Designing a minibinder for a Staphylococcus DUF771 protein

This site on the DUF771 domain-containing protein from Staphylococcus posed a problem of mixed chemistry. A binder had to cover a helical stripe of leucines and isoleucines while also meeting loops that presented aromatic rings, charges and polar backbone groups. All structures and binding effects described here were inferred by computation, not observed in experiments.

The target sequence was: MIDLVNLDALNKLIDSRILEKLTENIDKEEISTWWDIDDLKRECKKGRQWCIDMLNYPPFKEELKELNIVYYPTANREGYSMIADKMKEWLVKNHSRIRASARTFRAN

The starting minibinder, 86 residues long, was: SRRERHRLQIMIHNARNEIPELKKEIAKNKKLLKGTSSPAEREEIQQIIILLFMTLGRLMEIKGKLMEELEETIEEEEKEEAEEEQ

Backbone model:
Amino acid sequence: MIDLVNLDALNKLIDSRILEKLTENIDKEEISTWWDIDDLKRECKKGRQWCIDMLNYPPFKEELKELNIVYYPTANREGYSMIADKMKEWLVKNHSRIRASARTFRAN
Amino acid sequence: SRRERHRLQIMIHNARNEIPELKKEIAKNKKLLKGTSSPAEREEIQQIIILLFMTLGRLMEIKGKLMEELEETIEEEEKEEAEEEQ
């Protein structure tokens, strides 16, 4: 109630809290290395499209989003962003699943 | 820069996830208001709803600004790549 009189100050407080929330996982991460799709290409030793197809295979996409490993582009030529160490670990743990699924996600 | 691009993408992602959570909180408080008869309690709930709507509006504006910054960052990266090919 009492802060409605100073809307500029209230908006600045709201903006500050929003920015803290939006950067919370960035500032807390001890992992400093970020990958784009070219980094993933080099790690998998596969073509760019192969990597994109793998990342967008629905079982993998759902899992990688849930684990906050891969941040998917939404529009406007956004690229992929992923936490390097977590993605390396996921690739190792899921090597067999990836090989077994490749015919399916490559069928496009 | 690449680091700046990644930071912006993550912030936009977090904003995208937070918007539906705010909408859920607004709906929760509107339902609570319907079930509340005390004038003092109703006023408190109404002030919470107002603040949540203000927060949602600011979040959507911030997300829009972040998306504009991301587009500028991508354009700067593309310009730098073109100049390096010379």

Two binder helices formed the interface. A script chose the edits, applying them in each trial to the best design so far, the baseline.

The first trial made R16E and N17Q in the binder's first helix, and predicted binding was about unchanged. R16 had rested against target T74 and hydrogen bonded to it, whereas E16 found no lasting partner. Q17 only grazed target N68. The T74 contact seemed dispensable, and the starting design remained the baseline.

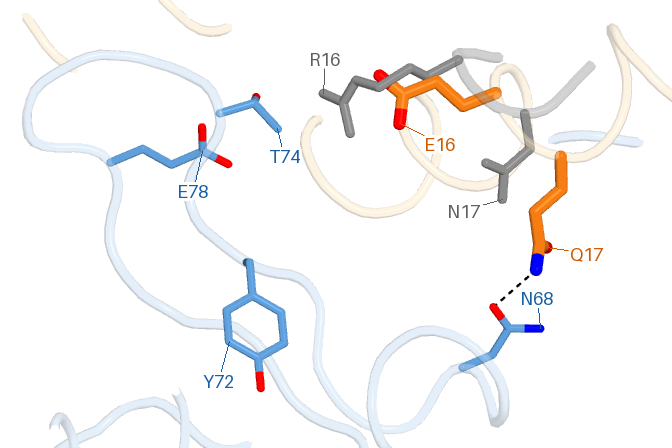
R16E and N17Q are shown near target N68 and T74, with old side chains gray, new ones orange and target residues blue. These views use one predicted model apiece and draw its polar contacts as dashes; some don't hold up in repeat predictions, and the text doesn't count them.

Trial 2 paired R16I with E78D in the second helix, and the design ranked about the same. Isoleucine also gave up target T74, while the shorter aspartate preserved the salt bridge to target R77, suggesting that this charge pair tolerated some change in reach. Neither edit was kept.

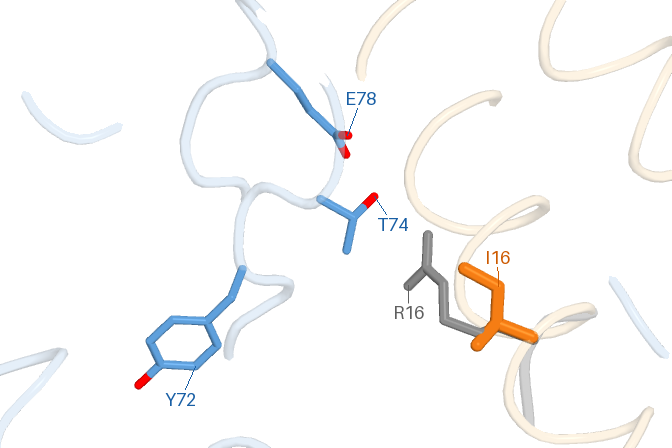
R16I is shown with target Y72, T74 and E78.

Trial 3 introduced I10M in the first helix and E43A in the second, leaving predicted binding essentially unchanged. Methionine lay against target I26, W34 and Y71 just as isoleucine had, so one nonpolar side chain apparently stood in for another. Position 43 had no stable contact either way. The baseline stayed.

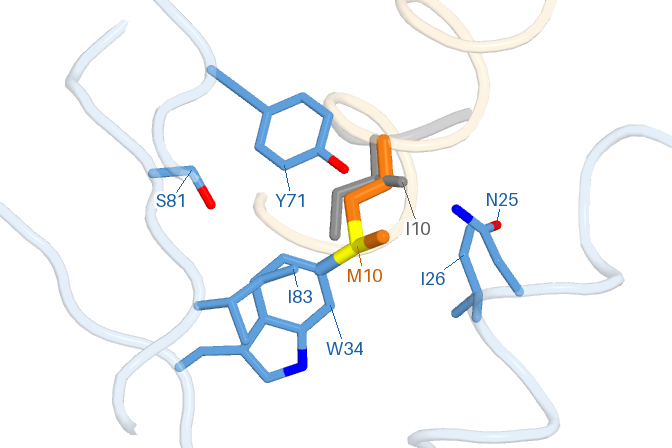
I10M is shown among target I26, W34 and Y71.

Trial 4 combined M11F and L59I, one on each helix, and was computed to be unfavorable. Phenylalanine kept methionine's contacts with target L22 and T23 and added I26. Isoleucine held target I18 but lost L22, as did binder A15. Poorer coverage of that leucine may have outweighed the gain, and both edits were dropped.

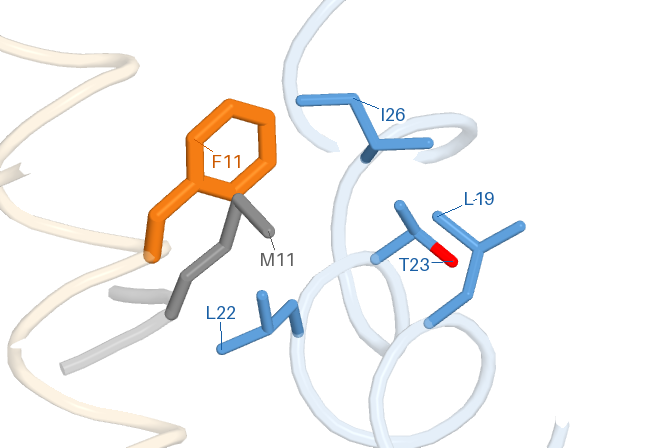
M11F is shown beside target L22, T23 and I26.

Trial 5 made H13Q and N17Q, a turn apart on the first helix, and predicted binding was greatly improved. H13 had simply leaned on target Y71. Q13 retained that contact, reached target K65, and hydrogen bonded to the backbone of target V70 and Y72. Where N17 had been unengaged, Q17 met target K65 and bonded to its backbone.

A glutamine amide can both donate and accept hydrogen bonds, which plausibly suited this exposed backbone. N17Q had brought no gain alongside R16E, so Q13 or the combination probably mattered. Both edits entered the baseline.

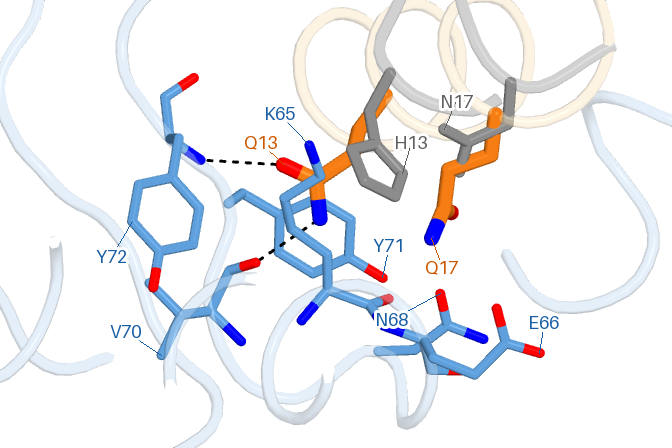
H13Q and N17Q are shown with target K65, V70, Y71 and Y72.

In trial 6, R3V near the binder's amino terminus and L70K in the second helix gave a much poorer predicted binder. Position 3 traded target E30 for I31. L70 had covered target A75, while lysine moved to target E78 and bonded to its backbone. Binder Q9 lost its hydrogen bonds to target E78 and S81, hinting at a disturbed loop. The edits were discarded.

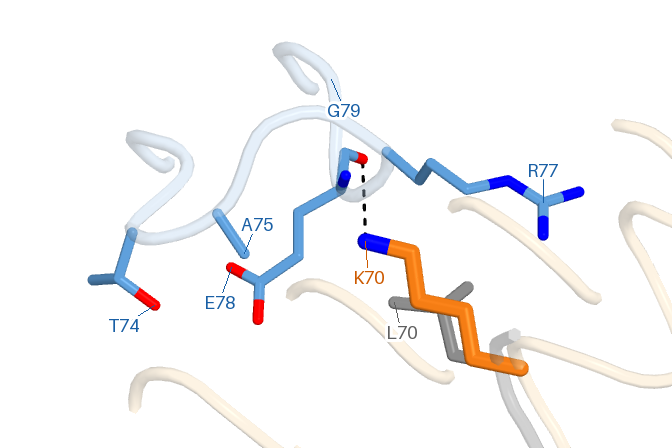
L70K is shown near target A75, R77 and E78.

Trial 7 brought Q9N in the first helix and M67K in the second, and the design ranked far lower. Q9 had hydrogen bonded to target E78 and S81. Asparagine, one methylene shorter, kept S81 but bonded to the target G79 backbone in place of E78. K67 lost methionine's faint contact with target T74. Shorter reach was a possible cause, and the baseline stood.

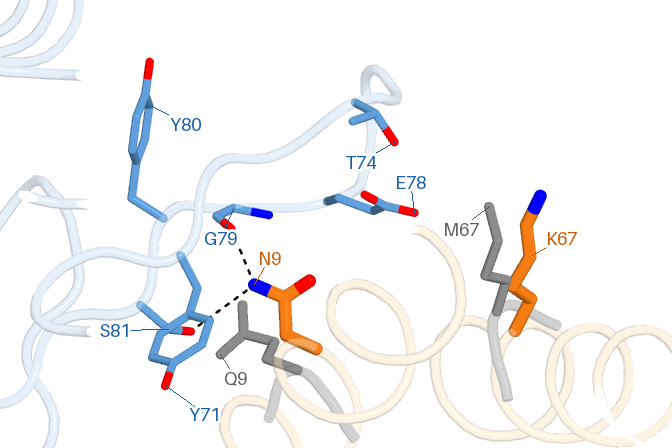
Q9N and M67K are shown with target T74, E78, G79 and S81.

Trial 8, I10R with I74E, was predicted to impair binding severely. Arginine formed a salt bridge with target E29 and bonded to the target N68 backbone, but abandoned the rings of W34 and Y71. On the second helix, E74 put a negative charge beside target E78, where isoleucine had rested. Either lost aromatic packing or charge repulsion could have been costly, and neither edit survived.

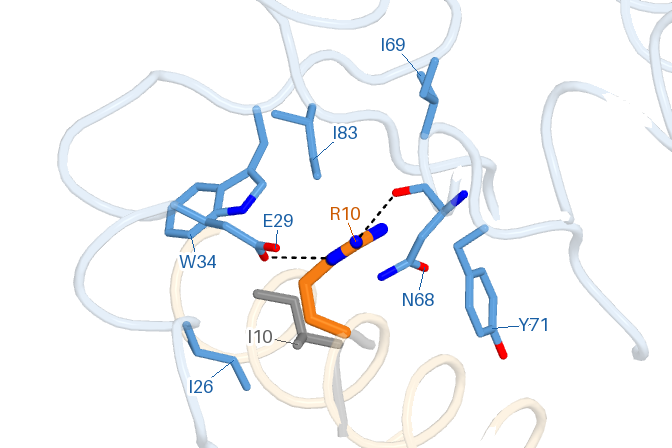
I10R is shown among target I26, E29, W34, N68 and Y71.

Trial 9 changed neighboring turns of the second helix with L70Y and I74L, and predicted binding was sharply reduced. Position 70 left target A75 to hydrogen bond with target E78, while position 74 shifted from that glutamate to target R77. The original shapes perhaps fitted this loop better, and they were retained.

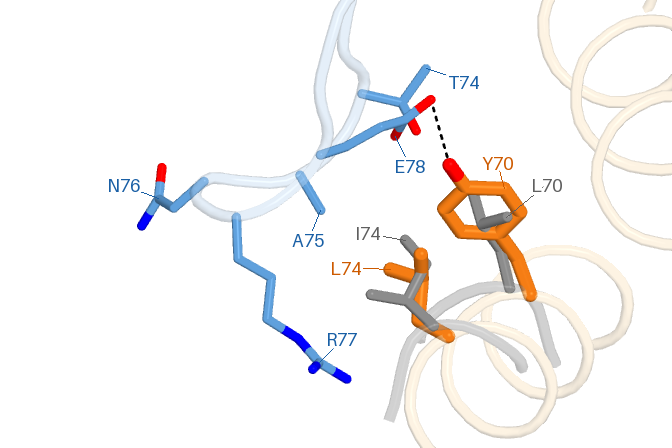
L70Y and I74L are shown against target A75, R77 and E78.

Trial 10 made E21K in the first helix and E44A in the second, and was computed to be favorable. Neither position held a lasting target contact before or after, so the contacts did not explain the gain. Removing negative charge might have eased the approach to the site's many acidic residues. Both edits were carried into the new baseline.

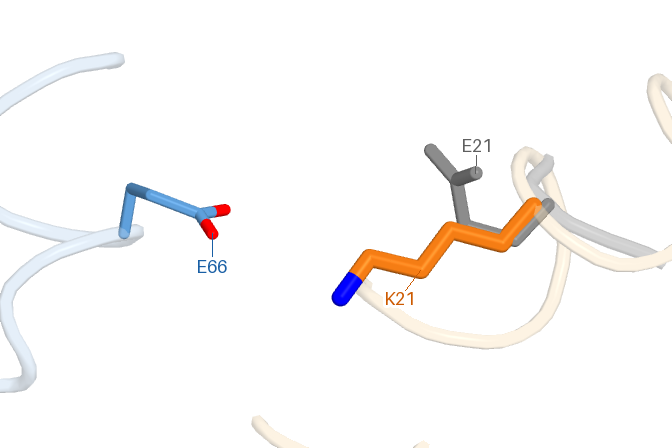
E21K is shown with target E66.

With R3N and I74N, trial 11 ranked far below that baseline. N3 lost the salt bridge that arginine now made with target E30. N74 exchanged isoleucine's packing against target E78 for a hydrogen bond to the target R77 backbone. The new polar contact apparently could not repay the losses, and the pair was set aside.

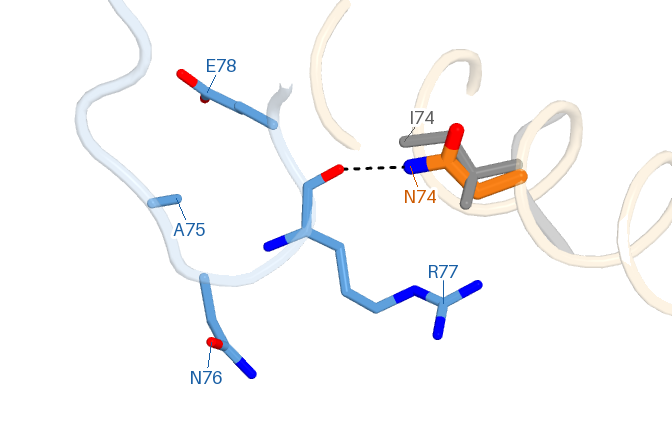
I74N is shown beside target R77 and E78.

Trial 12 applied Q13H and Q17N, restoring the starting residues, and predicted binding was greatly reduced. Histidine touched only target Y71, without the backbone bonds to V70 and Y72. Asparagine lost Q17's contact with target K65 and its hydrogen bond, which in this baseline went to target E66. This reversal supported the value of the glutamine pair, which stayed.

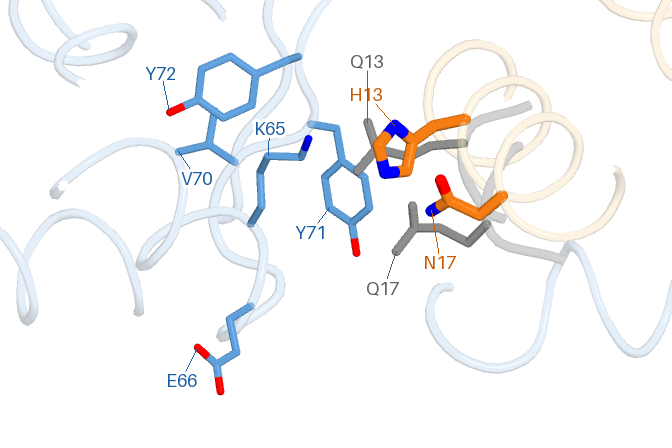
Q13H and Q17N are shown with target K65, E66, V70, Y71 and Y72.

Trial 13 shortened side chains on the first helix through Q9N and N14S, yielding a far poorer predicted binder. N9 again swapped target E78 for the G79 backbone. Serine still touched target L22 but lacked N14's hydrogen bonds to that residue's backbone and to target N25. Both trials containing Q9N had now fared badly, though neither isolated it. The baseline was retained.

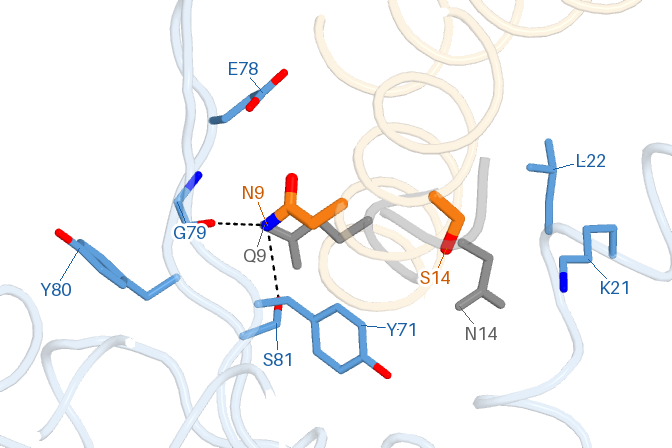
Q9N and N14S are shown with target L22, E78, G79 and S81.

Trial 14 joined Q13M to L59V and was computed to be strongly unfavorable. Methionine spread across target N68, I69, V70, Y71 and I83, but had no amide to bond with the backbone. Valine, like isoleucine earlier, kept target I18 and lost L22. Broader packing at position 13 seemed unable to offset these losses, and both edits were rejected.

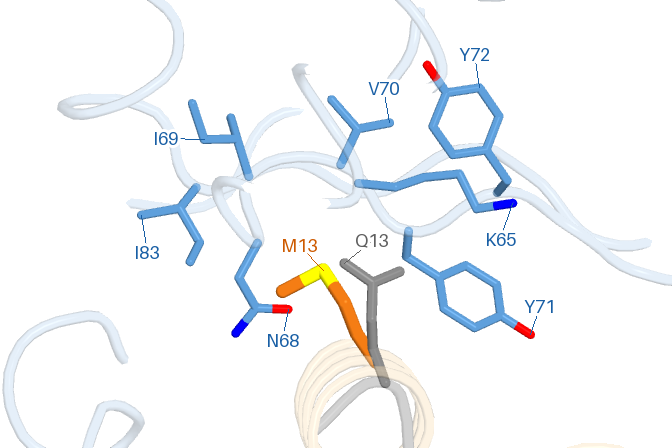
Q13M is shown among target N68, I69, V70, Y71 and I83.

Trial 15 installed Q13Y and N14Y, and the design ranked much lower. Y13 contacted only target Y71. Y14 lay against target L22, N25 and Y71 and hydrogen bonded to the latter two, but lost the bond to the L22 backbone. Both rings had thus replaced amides that engaged target backbone, a plausible reason for the drop. Neither was kept.

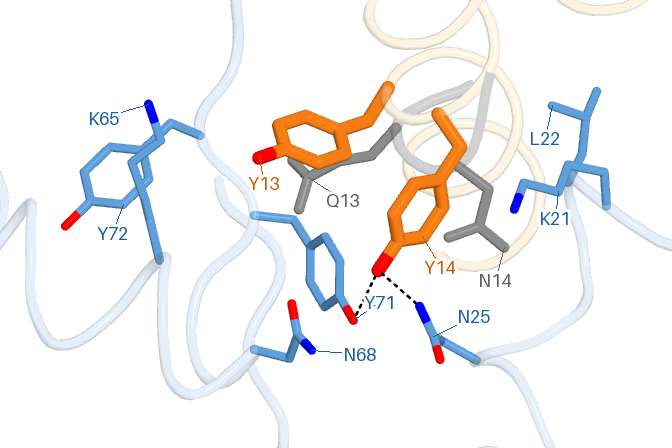
Q13Y and N14Y are shown with target L22, N25, K65 and Y71.

In trial 16, L51F and E78F on the second helix were predicted to impair binding greatly. F51 added target L10 to leucine's contact with I14. F78 still lay against target R77 but could not form glutamate's salt bridge. The missing charge pair or the added bulk may have been responsible, and the baseline held.

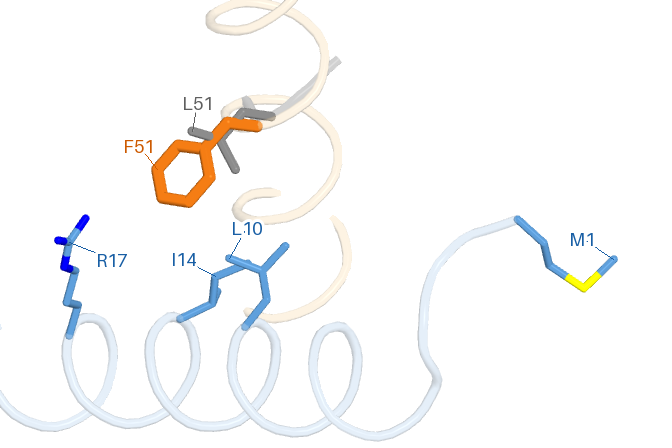
L51F is shown near target L10 and I14.

Trial 17 made T36S in the binder's connecting loop and E77M in its second helix, and predicted binding was much reduced. Neither position engaged the target steadily in either form. Elsewhere, binder Q9, I10 and M11 lost contact with target E78, Y71 and L22, respectively, but nothing at the edited sites explained why. These edits were dropped.

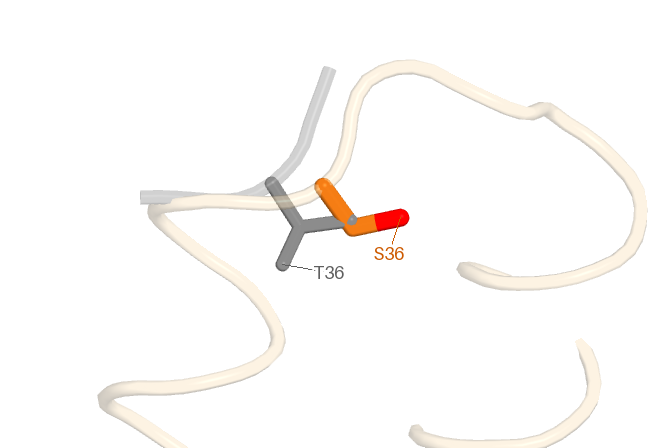
T36S is shown with no target residue close enough to be drawn.

The best design overall came from trial 10 and carried H13Q, N17Q, E21K and E44A. It ranked far higher than the start, and its interface was predicted with confidence.

Its sequence was: SRRERHRLQIMIQNARQEIPKLKKEIAKNKKLLKGTSSPAEREAIQQIIILLFMTLGRLMEIKGKLMEELEETIEEEEKEEAEEEQ

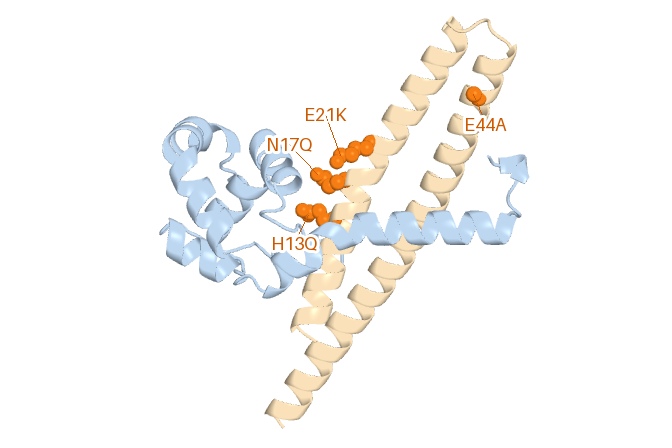
The whole final complex is shown with the target pale blue, the binder pale orange and side chains that differ from the start as orange spheres.

What, then, did this target want? Since edits came in pairs, preferences at single positions remained inferences. The predictions most clearly favored glutamines at binder positions 13 and 17, meeting the backbone of target V70 and Y72 and the area around K65 and E66. They also favored keeping the amides of binder Q9, facing target E78 and S81, and binder N14, facing target L22 and N25.

Around these, the favored design kept a nonpolar residue at position 10, where isoleucine and methionine had served alike against target I26, W34 and Y71. Binder M11, A15, L51, M54, T55, L59 and I62 covered the target's helical stripe, while binder L70 and I74 fitted the loop from target A75 to E78. Salt bridges linked binder R3 and R7 to target E30, binder R58 to target D15, and binder E78 to target R77. Replacing the glutamates at binder positions 21 and 44 together was also favored.

The predictions argued against designs that shortened or replaced the interface amides, put charges at positions 10, 70 or 74, or placed a beta-branched residue at 59. Larger aromatic side chains often added contacts, but no design that introduced them was a better predicted binder.